# Side-chain replacements in a nanobody against a YbaY family lipoprotein

The surface covered by this nanobody is made of β-strands, a short acidic stretch of helix and neighbouring loops of its target, a YbaY family lipoprotein. The structures and outcomes described here are computational predictions, plausible but not verified by experiment.

Target sequence: MRSFLAPLVMIPALMAAACTTSPEPSSDTTEVRVTATYRERIMLPPGHTLTVRIEDVSRADAPSRVLAETRQPLDGRAPPYAVTLSVPNDEIDSRFEYAARAEIRDAAGALRFTTDTRHSVLTRGASNSADIVMVGVR

Starting nanobody: DVQLVESGGGVVQPGGSLRLSCVASGYSISTSSNGWYRQAPGKEREKVAHINTYGRTKYADSAKGRFTISRDESKNTVYLQMNSLRPEDTAAYYCRAFYLYANALYWGQGTLVTVSS

Structure prediction before any mutation:
């Protein structure tokens, strides 16, 4: 008795599409980590939005200039709020001063919390992170 | 719906010129940091040129004096003028935009430049 073993032809479903993930070029952005909180023990209703910005604040006699911004709904989350912003390296000049800011607006767009102190980042020996305690605005 | 569409690639002889275009839609290019990147076969993608929201330009050493990045806000378009092309400039060229107000990075699909005799 000769047993015929059928060859198991495993057709590998080889990863179809080689992920055409080319190697990324060198990083072109610097990440800034921001933690924003407030000290009031309150629950914010739905519709509140956190906005975090990295700004050029080099000119005291001119409006600040945005380098990065993110807006996130709070969705009833309590502080602290952690966000990360990517700043394009091409927007950063080592001679300039940059600061992080955070604010909270309600569903109608009214300002409820804001940043009242400078939180330097990126240049002039500042770190790439900021811990911001926002102040209430009524 | 941010979109970047490159055009202007092709085959050119050494010493020739091409102008690449990157048409942006879904945002104004005045609010983005814009660059051109390239990837030659078997090589890593590299930055070629950038123009920031201040209008400041910077070039890779391999591109200086030959390539010029510019933008036309009325056409929402970023350009790369490439002069004195060499065989080593053969690559896929990609437009990249970092839209500051969305904290978001976008890439075009690329346009092929071949420099050969």
């Amino acid at each position: 008795m000769r047993s015929f073993l059928a060859p198991l032809v495993m057709i590998p479903a080889l990863m179809a599409a080689a992920c055409t993930t080319s190697p990324e070029p060198s990083s072109d952005t610097t990440e800034v980590r921001v933690t924003a909180t407030y000290r009031e023990r309150i629950m914010l209703p739905p519709g509140h939005t956190l906005t975090v910005r990295i700004e050029d604040v080099s000119r005291a006699d001119a409006p600040s200039r945005v380098l990065a911004e993110t807006r996130q709904p709070l969705d009833g989350r309590a502080p602290p709020y952690a966000v990360t912003l990517s700043v394009p390296n091409d927007e950063i000049d080592s001679r300039f001063e940059y600061a992080a800011r955070a604010e909270i607006r309600d569903a109608a767009g009214a300002l409820r919390f804001t940043t009242d102190t400078r939180h330097s980042v990126l240049t002039r020996g500042a770190s790439n992170s900021a811990d911001i305690v926002m102040v209430g605005v009524r | 719906d941010v979109q970047l569409v490159e055009s202007g690639g092709g085959v050119v002889q050494p010493g020739g010129s091409l102008r690449l275009s990157c048409v942006a839609s879904g945002y104004s290019i005045s609010t983005s940091s814009n660059g051109w990147y390239r990837q030659a076969p078997g090589k890593e993608r590299e930055k070629v040129a950038h123009i920031n929201t201040y209008g400041r330009t910077k070039y890779a050493d391999s591109a200086k004096g030959r390539f010029t990045i510019s933008r036309d806000e009325s056409k929402n378009t970023v350009y790369l003028q490439m002069n004195s092309l060499r065989p080593e400039d053969t690559a896929a060229y990609y437009c990249r935009a970092f839209y500051l107000y969305a904290n978001a990075l976008y890439w075009g699909q690329g346009t092929l430049v071949t420099v050969s005799s």

Residues are numbered sequentially along each chain, not by an antibody scheme. At the outset, the binder's CDR1 and CDR2 meet the target's helical Asp90 and Glu91, while CDR3 lies against strand residues 66–69 and 85–88. Each mutant is made from and compared with the reference, the best design up to that point.

## 1. Y101V

This CDR3 mutant is less likely to bind, by the model. The binder's Tyr101 rests against the target's Val66 and Glu69, whereas valine only grazes Glu69. The short side chain probably cannot cover the strand as the ring does, and a new contact between binder Leu100 and target Glu91 does not compensate.

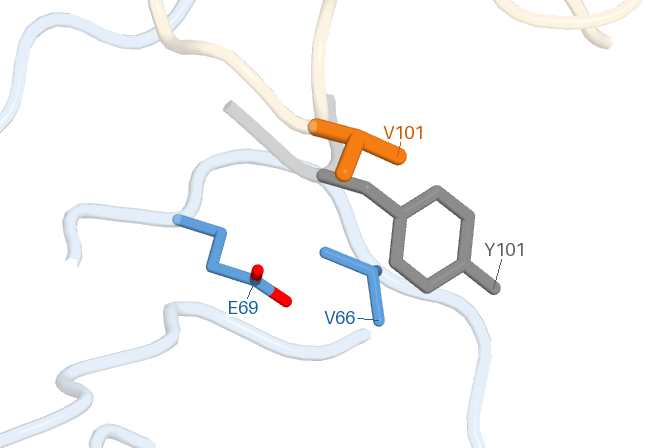
Y101V beside target Val66 and Glu69, with the old side chain gray, the new one orange and the target's residues blue. Here and below, any dashes link polar atoms that lie close in one sampled model; only those that persist from model to model count as bonds in the text.

## 2. R96K

Lysine at this CDR3 position is expected to hurt. Like the binder's original Arg96, it forms a salt bridge with the target's Asp28, but binder Ser33 stops packing against target Glu91, and binder Asn103 against target Leu85. Charge alone is evidently not enough; arginine's longer reach and broad guanidinium group may hold the binder in a better position.

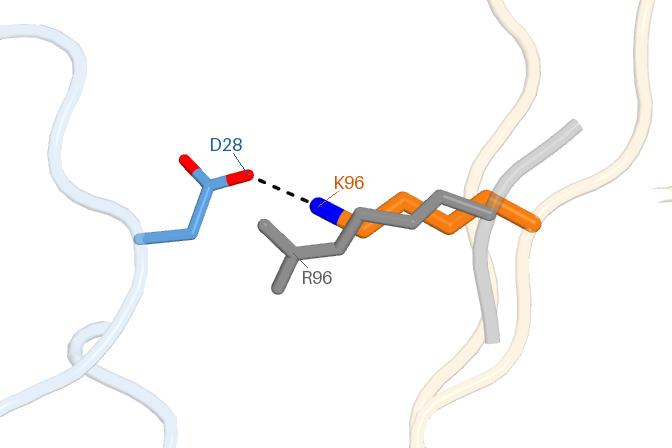
R96K with target Asp28.

## 3. R96L

The model also makes the leucine mutant less likely to bind. The salt bridge to target Asp28 disappears, and binder Ser33 loses touch with target Pro88. The binder's Leu96 and Leu105 settle against target Pro25 instead, apparently a poor exchange for the charge pair.

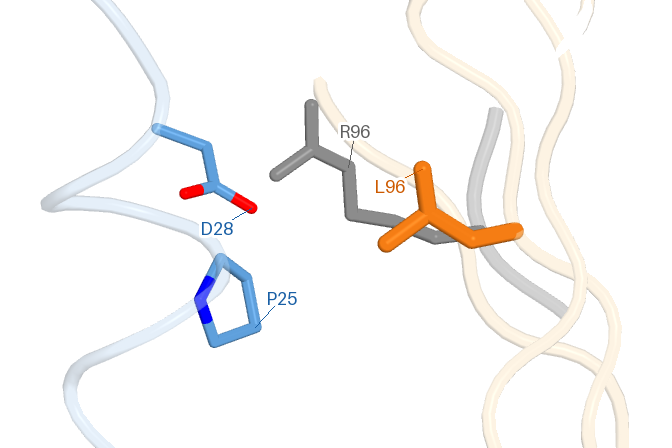
R96L with target Pro25 and Asp28.

## 4. H50N

This CDR2 replacement is expected to help. Asn50 both hydrogen-bonds to and packs against the target's Asp90, just as histidine does. The binder shifts, however, and its Lys58 gains a salt bridge to the same aspartate. The smaller amide may allow this adjustment while preserving the hydrogen bond. The mutant becomes the reference.

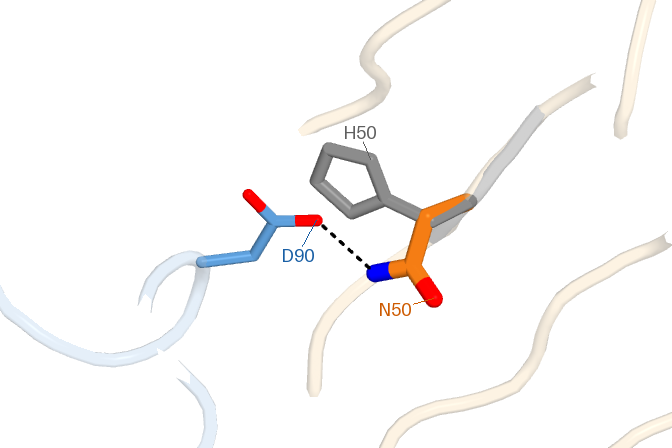
H50N with target Asp90, the old binder superimposed on the new pose.

## 5. T53S

With serine at this CDR2 position, the nanobody is more likely to bind, by the model. Ser53 keeps threonine's side-chain and backbone hydrogen bonds to the target's Arg65 and Glu91, but no longer packs against Glu91.

As the binder moves, its Ser33 hydrogen-bonds to target Asp90 and its Leu100 packs against Glu91. Asp90 meanwhile loses its salt bridges with binder Lys47 and Lys58 and its packing with Asn50. The gain despite these losses suggests that a compact hydroxyl fits this polar site better. T53S is carried forward with H50N.

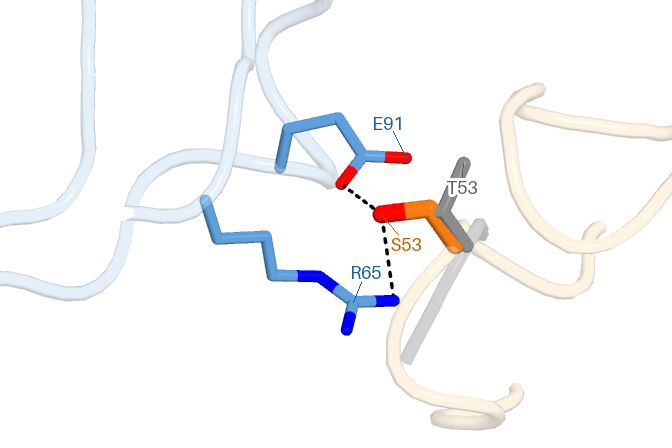
T53S with target Arg65 and Glu91.

## 6. Y101A

Alanine here is expected to hurt. In the current reference, binder Tyr101 lies against target Val66; Ala101 loses that contact and merely brushes Glu69. The binder's Arg56 gains packing against target Asp93, but not enough to offset the change. As with valine, the side chain seems too short.

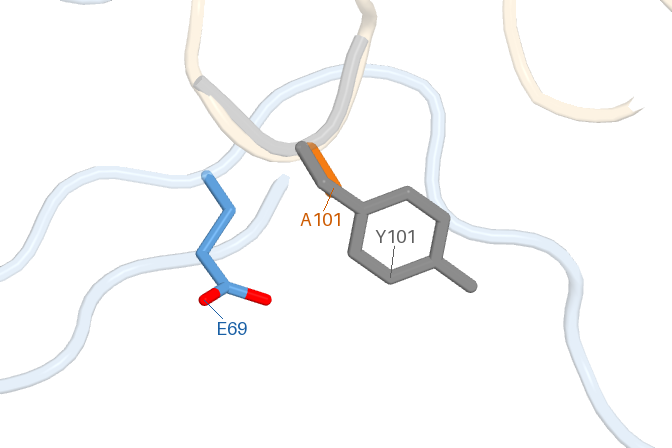
Y101A with target Glu69, the old binder superimposed on the new pose.

## 7. S30H

This CDR1 mutant is about as likely to bind as the reference, by the model. Serine and histidine both make only glancing contact with the target's Arg65, so the position probably contributes little. Ser30 stays.

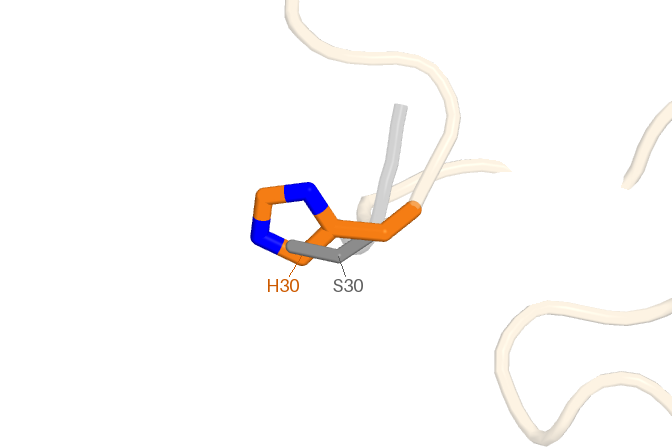
S30H, with no target residue near enough to be drawn.

## 8. Y54E

Little change is expected from this CDR2 replacement. The binder's Tyr54 hydrogen-bonds to target Asp56 and packs against Arg65 and Phe96. Glutamate keeps only Arg65 as a partner, adding a salt bridge to the packing. The pose shifts, breaking the backbone hydrogen bond from binder Ser53 to Arg65 and the salt bridge from binder Arg56 to target Asp93. Gains and losses appear to cancel, and Tyr54 remains.

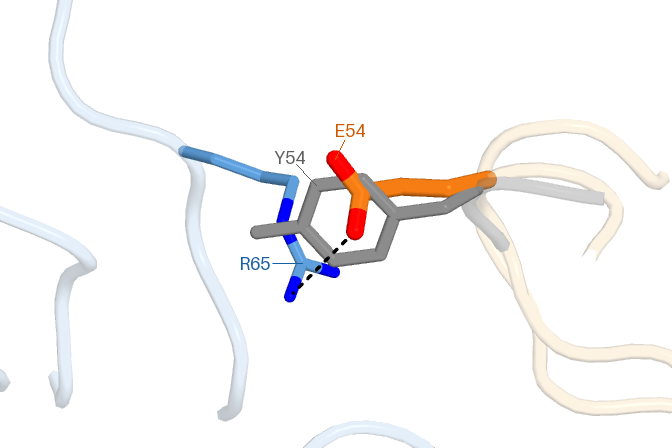
Y54E with target Arg65, the old binder superimposed on the new pose.

## 9. L100F

By the model, this CDR3 mutant is far more likely to bind. Phe100 has the same target partners as leucine: its side chain packs against Leu67, Pro88 and Glu91, and its backbone hydrogen-bonds to that of Glu69. The binder shifts, and its Tyr101 regains contact with Glu69.

So similar a set of contacts does not by itself explain so large an effect. A reasonable inference is that the broad ring fills the largely nonpolar space by Leu67 and Pro88 more completely. L100F joins the reference.

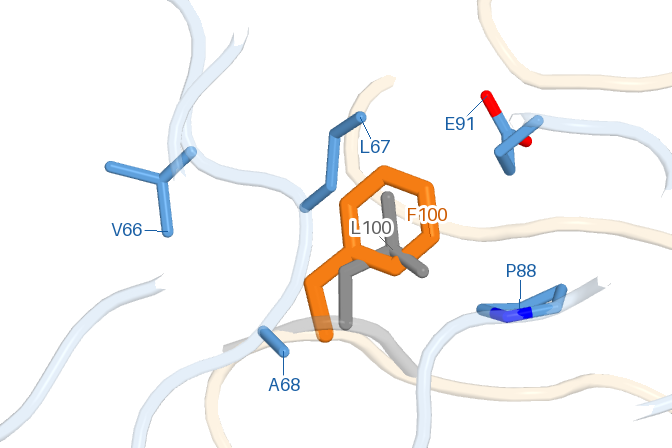
L100F with target Val66, Leu67, Ala68, Pro88 and Glu91, the old binder superimposed on the new pose.

## 10. N103A

Trimming this CDR3 side chain is expected to hurt. The binder's Asn103 packs against target Pro23, Thr70 and Leu85 and hydrogen-bonds to the backbone of Ser86. Alanine only skims Ala68, Glu69 and Ser86, and in the altered pose binder Phe100 comes away from target Pro88. The amide probably anchors the loop to the strand.

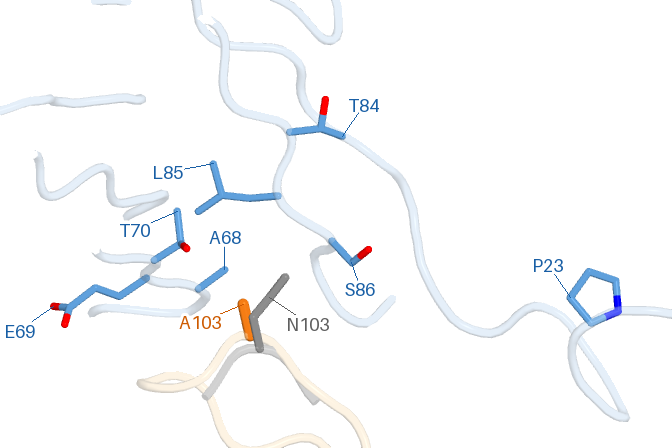
N103A among target residues including Pro23, Thr70, Leu85 and Ser86.

## 11. S53Y

The tyrosine mutant is less likely to bind, by the model. Tyr53 packs against target Arg65, but of serine's hydrogen bonds only the one from the backbone to Glu91 survives.

The binder moves: its Tyr54 leaves Arg65, its Asn52 stops packing against target Asp90, and its Ser33 switches its hydrogen bond from Asp90 to Glu91. Binder Lys47 recovers its salt bridge with Asp90 and Asn50 its packing there, without making up the loss. The ring seems too bulky for a site where even threonine fares worse than serine.

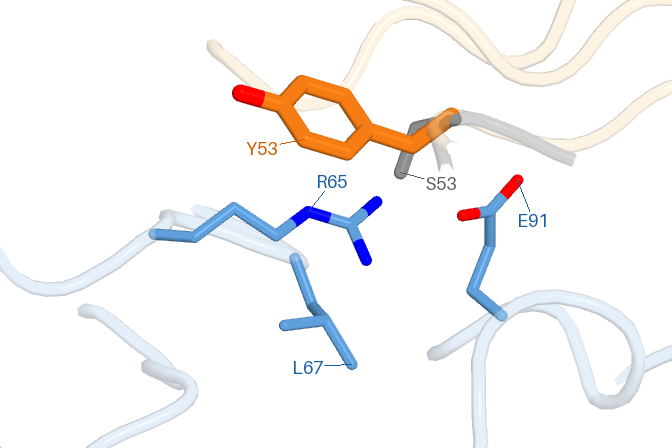
S53Y with target Arg65, Leu67 and Glu91.

## 12. N103P

Proline at 103 is likewise expected to hurt. It packs against target Glu69 and Thr70, but gives up asparagine's contacts with Pro23 and Leu85 and its hydrogen bond to the Ser86 backbone. The pose changes, bringing binder Asn50 against target Asp90. Neither proline nor alanine can donate a side-chain hydrogen bond, which may explain why both fall short.

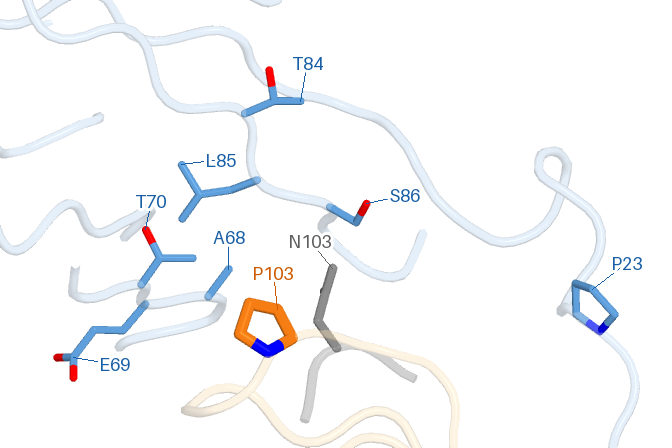
N103P among target residues including Glu69, Thr70, Leu85 and Ser86.

## 13. Y54L

Leucine is expected neither to help nor to hurt appreciably. In a shifted pose, Leu54 still packs against target Arg65 but lacks tyrosine's contacts with target Asp56 and Phe96. All the residues tried here lean on Arg65, which suggests that this is the contact that counts. The reference is unchanged.

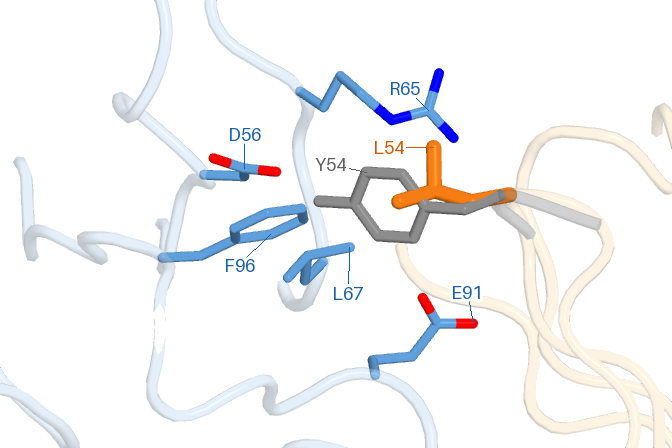
Y54L with target residues including Asp56, Arg65 and Phe96.

## 14. L105I

The modelled likelihood of binding stays about the same with this CDR3 replacement. Binder Leu105 has no consistent target partner, and isoleucine only brushes the target's Thr20, Thr21 and Ser22. As the pose adjusts, binder Tyr106 meets target Cys19, while binder Tyr37 loses its hydrogen bond to target Asp28. The position appears peripheral, and Leu105 is kept.

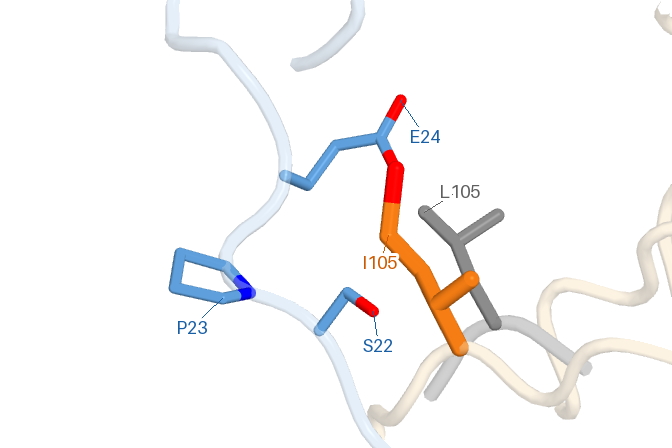
L105I near target Ser22, Pro23 and Glu24.

## 15. F100Y

Adding a hydroxyl to this ring is expected to hurt greatly. Tyr100 keeps the packing against target Leu67 and Glu91 and the backbone bond to Glu69, and even gains a hydrogen bond to Glu91. But it loses Pro88, and as the binder shifts, its Asn103 parts from target Thr70. Satisfying the hydroxyl may pull the ring out of its nonpolar seat. Phe100 is retained.

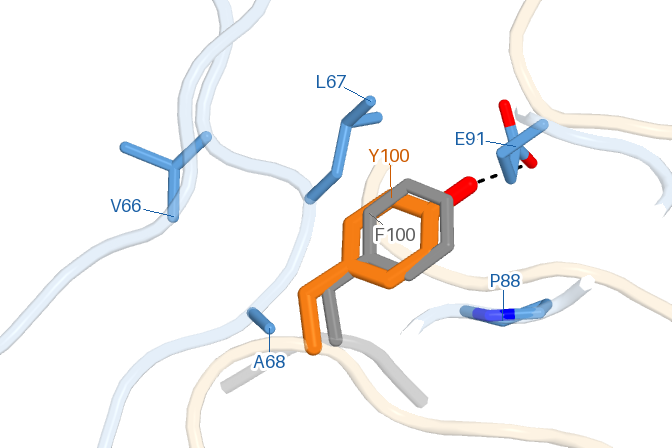
F100Y with target Val66, Leu67, Ala68, Pro88 and Glu91.

## The resulting design

The best design combines H50N, T53S and L100F. By the model, it is far more likely to bind than the starting nanobody, and its interface is predicted with confidence.

Final nanobody: DVQLVESGGGVVQPGGSLRLSCVASGYSISTSSNGWYRQAPGKEREKVANINSYGRTKYADSAKGRFTISRDESKNTVYLQMNSLRPEDTAAYYCRAFYFYANALYWGQGTLVTVSS

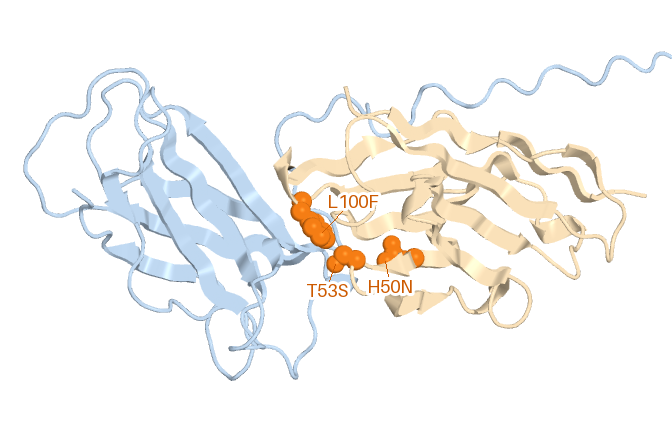
The whole final complex, with the target pale blue, the binder pale orange and the side chains that differ from the start as orange spheres.

## What the target asks of a binder

In CDR3, the predictions favor phenylalanine at 100, against the target's Leu67 and Pro88; leucine does much less well, as does tyrosine. They also favor a large side chain such as Tyr101 over target Val66, Asn103 bonded to the target's Ser86 backbone, and Arg96 paired with target Asp28.

In CDR2, they favor compact polar residues: Asn50 at the target's Asp90, and Ser53 at its Arg65 and Glu91. Binder positions 30, 54 and 105 tolerate the replacements tried. Binder Ser33, Tyr37, Lys47, Asn52 and Phe98 also contact the target in the final model, but their importance is untested.

The changes to avoid, by these predictions, are a hydroxyl on the ring at 100, a short side chain at 101, loss of the amide at 103, lysine or leucine at 96, and bulk at 53.